Side-chain changes in a minibinder against the putative hydro-lyase Rxyl_2409

The target is the putative hydro-lyase Rxyl_2409.

Target sequence: MGAPGAAEARERIRRGEHAGPTAGLAPGYAQANLVILPEEHALDFLRFCVRNPKPCPLLEVTDTGSPVPRTLAPGADLRTDVPRYRVYERGKLVEEPADILPRWRGDLVCFLLGCSFTFERALLAAGLRLAHVEQGRNVPMYVTNRRCAPSGPFAGPLVVSMRPYRPEEVPRAVSVSARYPAMHGAPVHVGRPEALGIKDLGRPDFGDAVILGEGEIPVFWACGVTPQAVALQAGLPLVITHSPGHMFVTDRRDAEYEV

Starting binder sequence: MFEEKFERFLKFFKEVGMVDDSEEAEEFEEIVVESGDSEFFEILRVLEQFAEEIDELEEESKKKYKKSAREELLEFFKKAKRRFRRRRRRRR

In silico complex, binder last:
């Protein structure tokens, strides 16, 4: 029996039959981050993403009031097809529901952004390890001293994720991930965490610390937490995101994003 | 301007054995500048950024890194060269 395809996975999510994280669900299909906010702020957020493409690789932006991602999954409903959502009012988490039908408004715009799962699967296929996966941990993420280019109320530091590699593995990790610009692309920095203002790799701002092997150096990618954090920091009356690890499963295959 | 960024890339290319003389440097410059391959530029930038740490590595590690960097850069350079040549044909 094969694993379910993307549409079947979304149907199970819609019915509440899959409520957990989506890593490994619908193998071979890309998954996306979700940010939903009112049209009044949508142009500023769009500009923020365009100005900061590494942390904010836009895949699709819906028409105002439409919950249908016509490009990524025309049969889907963004209000029901993510296993768990986070609803924020004025930057404060107020609920974490299984659907957002009660919260839906005609002025909402949905932003679908690439996520690291696609390039991580490519790294594995290229023979590279994922330390956080091997250690049973969430990828470590760090707030850096690098500022994003602002747009309206959206401003803040770049957040990076870290994956360690031996020096001889670094060029391959760089080249493999670079082939997925729609999924964060190449790393933004290699080595020397202090250059990014990171004082202790053992104390990540998000996720879990990983143990570096002998001779391994940290490699840093722009992280999709960045656009989520700046959307929350803006203090909007309403922002809705997916819960961590509970992504939107698209009809697009990972391979379609390889350049 | 590209000239300052390109000079740093050229230095790195020499360190990894991709460019040995001025004629090769001119060819790489033409393809790199005109290819428009943003992914190639990102790879170059990241690997050049790491170059400051390469001298701190043990000699065997430096050798392995340089070999790996050369192999990956050659693969992406082939892609950039194909893109550059397609652009030239379309302009005719």
């Amino acid at each position: 029996m094969g694993a379910p395809g993307a549409a079947e996975a979304r149907e199970r999510i819609r019915r509440g039959e899959h409520a957990g994280p989506t890593a490994g669900l619908a193998p071979g299909y890309a998954q996306a981050n979700l940010v939903i906010l009112p049209e009044e702020h949508a142009l500023d957020f769009l500009r923020f993403c365009v100005r900061n493409p590494k942390p904010c690789p836009l895949l699709e932006v819906t028409d105002t009031g439409s919950p249908v991602p016509r490009t990524l999954a025309p049969g889907a409903d963004l209000r029901t097809d993510v296993p768990r959502y986070r609803v924020y009012e004025r930057g404060k988490l107020v609920e974490e529901p299984a659907d957002i039908l009660p919260r839906w408004r005609g002025d909402l715009v949905c932003f679908l952004l690439g996520c690291s799962f696609t390039f991580e699967r490519a790294l594995l296929a290229a023979g590279l390890r994922l330390a956080h996966v091997e250690q049973g941990r969430n990828v470590p993420m760090y707030v850096t001293n690098r500022r994003c280019a602002p747009s309206g109320p959206f401003a803040g530091p770049l957040v990076v994720s870290m994956r360690p590699y031996r020096p001889e593995e670094v060029p391959r990790a760089v080249s493999v991930s670079a082939r997925y610009p729609a999924m964060h692309g190449a790393p933004v920095h290699v080595g020397r965490p202090e250059a990014l203002g990171i004082k202790d790799l053992g104390r990540p701002d998000f996720g879990d610390a990983v143990i570096l092997g002998e001779g391994e150096i940290p490699v840093f990618w722009a992280c999709g937490v960045t656009p989520q954090a700046v959307a929350l920091q803006a203090g909007l009356p309403l922002v809705i995101t997916h819960s961590p690890g509970h992504m939107f499963v698209t009809d697009r295959r990972d391979a379609e994003y390889e350049v | 301007m590209f000239e300052e960024k390109f000079e740093r890339f050229l230095k790195f290319f020499k360190e990894v054995g991709m460019v040995d003389d001025s004629e090769e440097a001119e060819e790489f410059e033409e393809i790199v500048v005109e290819s428009g391959d943003s992914e190639f530029f990102e790879i170059l930038r990241v690997l050049e950024q790491f170059a400051e740490e390469i001298d701190e590595l043990e000699e065997e590690s430096k050798k392995k890194y340089k070999k790996s960097a050369r192999e990956e850069l050659l693969e992406f350079f082939k892609k950039a060269k194909r893109r550059f040549r397609r652009r030239r044909r379309r302009r005719r």

All structures and binding outcomes described here are predicted by computation, and none has been measured.

The first mutant carries Y65F, with which the predicted association of the binder with the target improves. Y65, in helix 4 of the binder, rests against target P167 and P171, and F65 keeps the same partners. Elsewhere, binder V46 picks up a contact with target V190. The change removes only a hydroxyl group, so a reasonable inference is that these nonpolar proline rings suit a plain aromatic ring better than one with a polar tip. This mutant becomes the current lead.

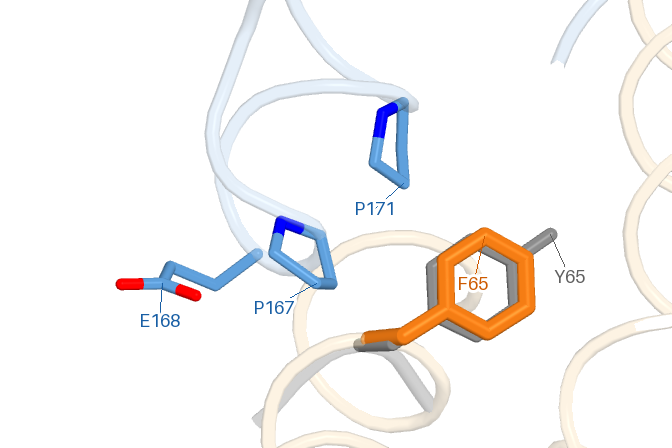
Y65F beside target P167, E168 and P171, with the old side chain in gray, the new one in orange and target residues in blue. Here and below, any dashes link polar atoms that lie close in one sampled model; only those that persist from model to model count as bonds in the text.

In the current lead, F76Y does not appreciably alter predicted binding. F76, also in helix 4, lies against target S175 and R179, whereas Y76 makes no lasting contact with the target. Binder E39, meanwhile, gains a contact with target P181. Either that gain offsets the loss, or the ring at position 76 contributes little to begin with. The lead keeps F76.

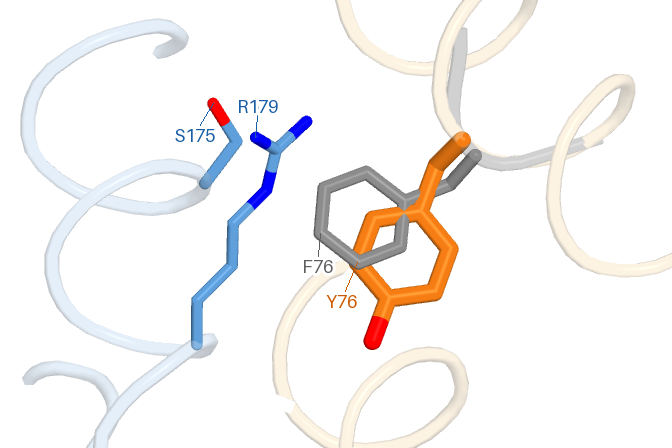
F76Y with target S175 and R179.

The V46M mutant is predicted to bind the target less tightly than the current lead. V46, in helix 3, nestles among target V174, P187 and V190. Methionine keeps these neighbors and also reaches target V188 and H189, so touching more residues is no guarantee of a better design. The compact, branched valine probably fits this patch already, while a long, flexible side chain must give up more freedom to settle there. V46 stays.

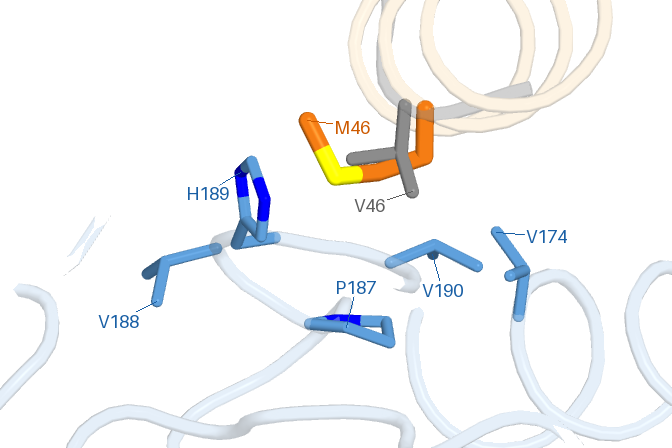
V46M with target V174, P187, V188, H189 and V190.

With E42L, the modelled association with the target deteriorates. E42, a turn away from V46 on helix 3, forms a salt bridge with target K54. Leucine is of similar size but has no charge to offer the lysine, and it finds no stable partner of its own. Loss of the charge pair is the likely cause, and the change is dropped.

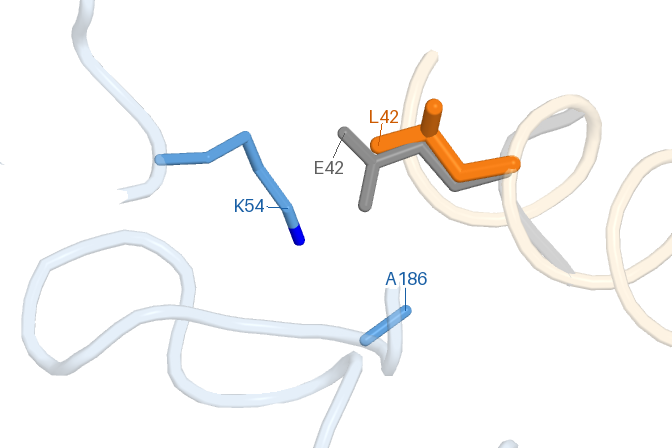
E42L with target K54 and A186.

At the same position, E42G also reduces predicted binding. The salt bridge to target K54 again disappears, and no lasting contact replaces it. Glycine may loosen the helix as well, but leucine favors helices and also loses ground, so the missing carboxylate is the simplest explanation for both. The lead retains E42.

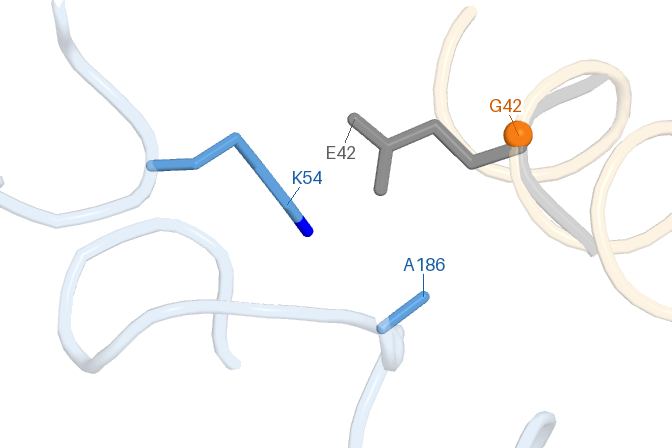
E42G with target K54 and A186.

The K64A mutant is expected to bind about as tightly as the current lead. K64, in helix 4, leans on target E168, and alanine preserves that contact. Although lysine and glutamate carry opposite charges, the model shows no salt bridge between them, which may be why shortening the lysine costs so little. The change is not carried forward.

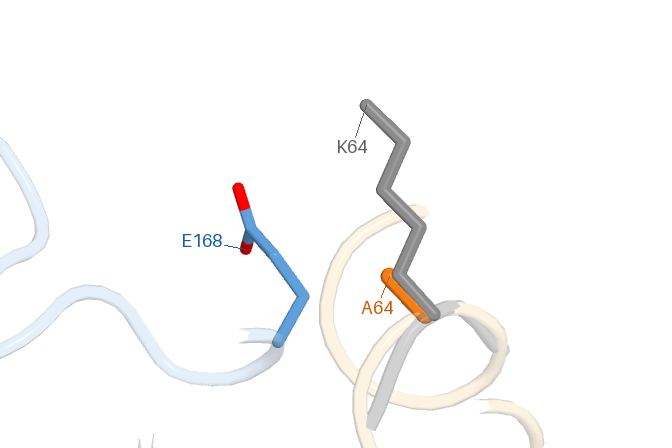
K64A with target E168.

With K5E, the computed association with the target improves. Position 5 lies in helix 1 of the binder, and neither lysine nor glutamate there is in steady contact with the target, so the contacts do not explain the gain. Reversing the charge might affect the binder's own fold or its overall electrostatics, but that is conjecture. The change is kept, and the current lead is now K5E/Y65F.

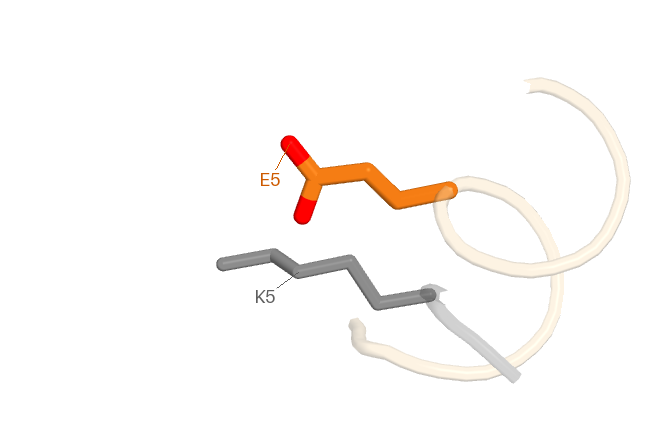
K5E, with no target residue near enough to be drawn.

In this new lead, E75K leaves predicted binding essentially unaltered. E75, in helix 4, only grazes target R179. The lysine that replaces it puts a positive charge near target R172, which is also positive. Such a pairing is unfavorable in principle, but flexible side chains at the edge of an interface can probably let water screen the repulsion. E75 remains.

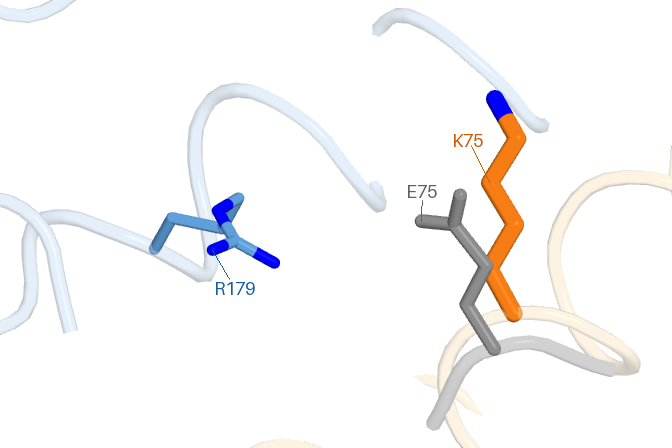
E75K with target R179.

The E42R mutant is predicted to bind far less tightly than the current lead. The salt bridge with target K54 is lost, and the arginine merely brushes target A178 and V259. The whole binder also shifts on the target. Binder E39 loses target V259, and binder I43 loses target V174 and A178, while binder F50 gains contacts with target V174, P187 and H189. A bulky positive residue is presumably repelled by K54, which would explain why reversing the charge at position 42 costs more than removing it. The change is discarded.

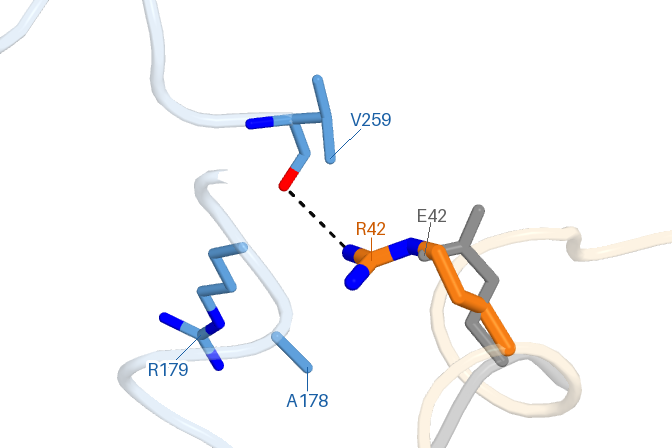
E42R with target A178, R179 and V259, the old binder superimposed on the new pose.

With E72M, the modelled association seems to hold. E72, in helix 4, lies against target P171, R172 and S175, forming a salt bridge to R172 and a hydrogen bond to S175. Methionine retains only the packing against S175. Elsewhere, binder E39 meets target P181 and binder S61 meets target P167, while binder F76 parts from target R179. The new contacts may compensate, or the polar bonds of E72 may be worth little more than those it could make with water. Salt bridges thus appear to differ in value, since the one at E42 is not so easily spared. The lead is unchanged.

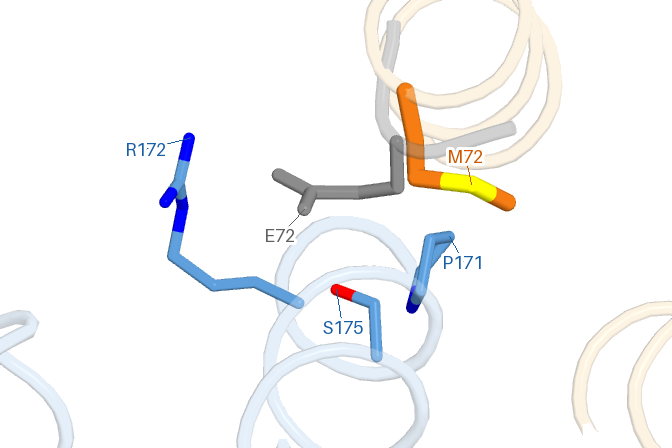
E72M with target P171, R172 and S175.

In the current lead, I43Y reduces predicted binding. I43, in helix 3, fits against V174, S175 and A178 on a target helix. Tyrosine keeps V174 and S175 but trades A178 for P171. New salt bridges join binder D37 to target R179 and binder E56 to target R192, yet they do not rescue the mutant. The large, polar-tipped ring probably fits poorly in a space that suits isoleucine, and I43 is retained.

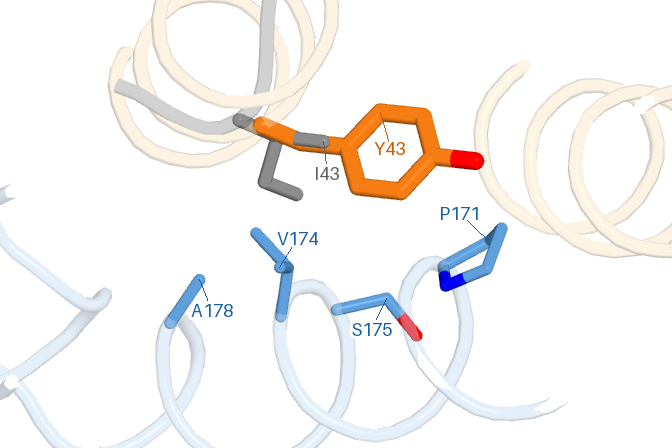
I43Y with target P171, V174, S175 and A178.

The F65E mutant is expected to bind much less tightly than the current lead. F65 covers target P167 and P171, but with glutamate in its place the binder cannot be positioned reliably on the target, so no new contacts can be described. A charged group is presumably a poor substitute for a ring against these prolines. This agrees with Y65F, since the predictions improve as position 65 becomes less polar, from glutamate to tyrosine to phenylalanine. F65 stays.

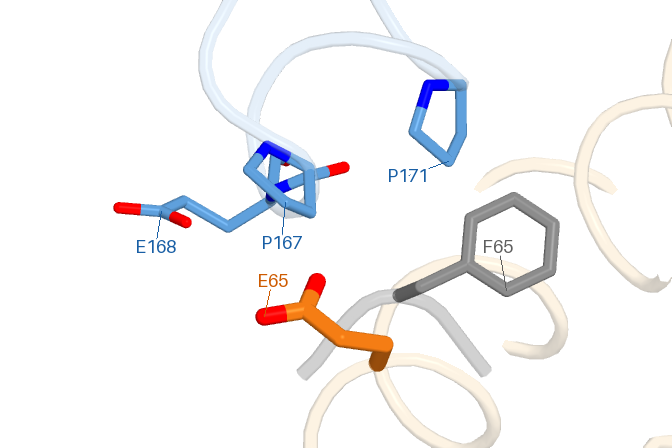
F65E with target P167, E168 and P171.

With E75Q, the predicted association holds about steady. Where binder E75 only skims target R179, glutamine forms a hydrogen bond to it, but the bond brings no clear benefit. Glutamate, lysine and glutamine all fare similarly here, which suggests that position 75 is peripheral to the interface. The change is not adopted.

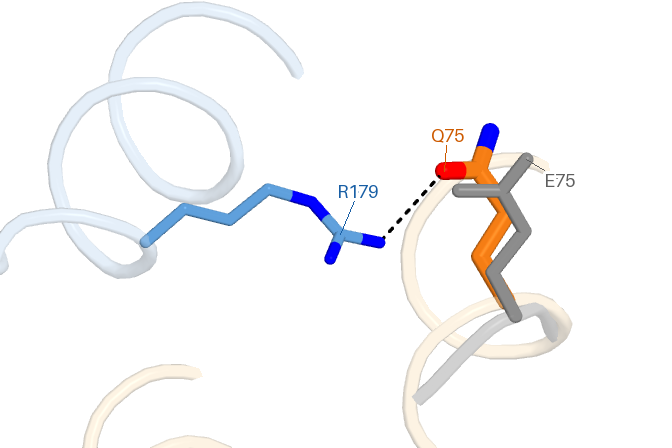
E75Q with target R179.

In the current lead, E53M weakens computed binding. E53, in helix 3, lies alongside target R192, and methionine does the same. Around it, binder F50 gains contacts with target P167 and V170, binder E56 forms a salt bridge with target R192, and binder S68 loses its packing against target E168. These mixed shifts do not point to a single cause. An acidic residue may simply suit the arginine better, and E53 does form a salt bridge with it in the starting model, though not in the model of the current lead. E53 is kept.

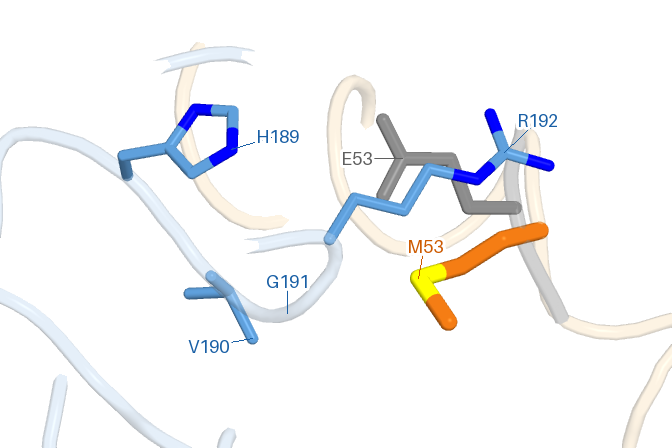
E53M with target H189, V190, G191 and R192.

The best design overall is K5E/Y65F. It is predicted to bind far better than the starting binder, and its interface is modelled with confidence.

Final binder sequence: MFEEEFERFLKFFKEVGMVDDSEEAEEFEEIVVESGDSEFFEILRVLEQFAEEIDELEEESKKKFKKSAREELLEFFKKAKRRFRRRRRRRR

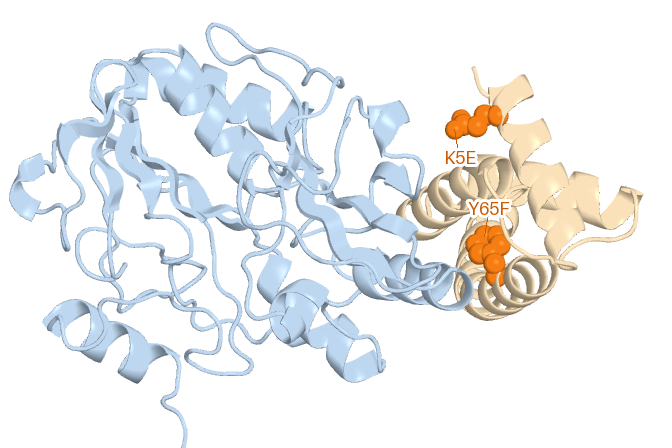
The final complex, with the target in pale blue, the binder in pale orange and the changed side chains, E5 and F65, as orange spheres.

Against this target, the predictions favor a binder whose helices 3 and 4 cover the nonpolar surface formed by target P167, P171, V174, A178, P187 and V190. Binder position 65 does best with a nonpolar aromatic ring against target P167 and P171. Positions 43 and 46 favor their branched aliphatic residues, isoleucine and valine, over the larger replacements tried. Binder L47 and F50 extend this nonpolar face, and binder Q49 and S68 form hydrogen bonds to the target backbone, although no mutant tests these positions.

Among the binder's charged residues, the predictions favor glutamate at position 42, paired with target K54, and at position 53, beside target R192. They also prefer glutamate to lysine at position 5, away from the interface. Positions 64, 72, 75 and 76 tolerate the changes tried without gaining from them. The changes most to be avoided are a positive charge at position 42 and a negative charge at position 65, followed by extra bulk at 43 or 46 and loss of the acid at 42 or 53.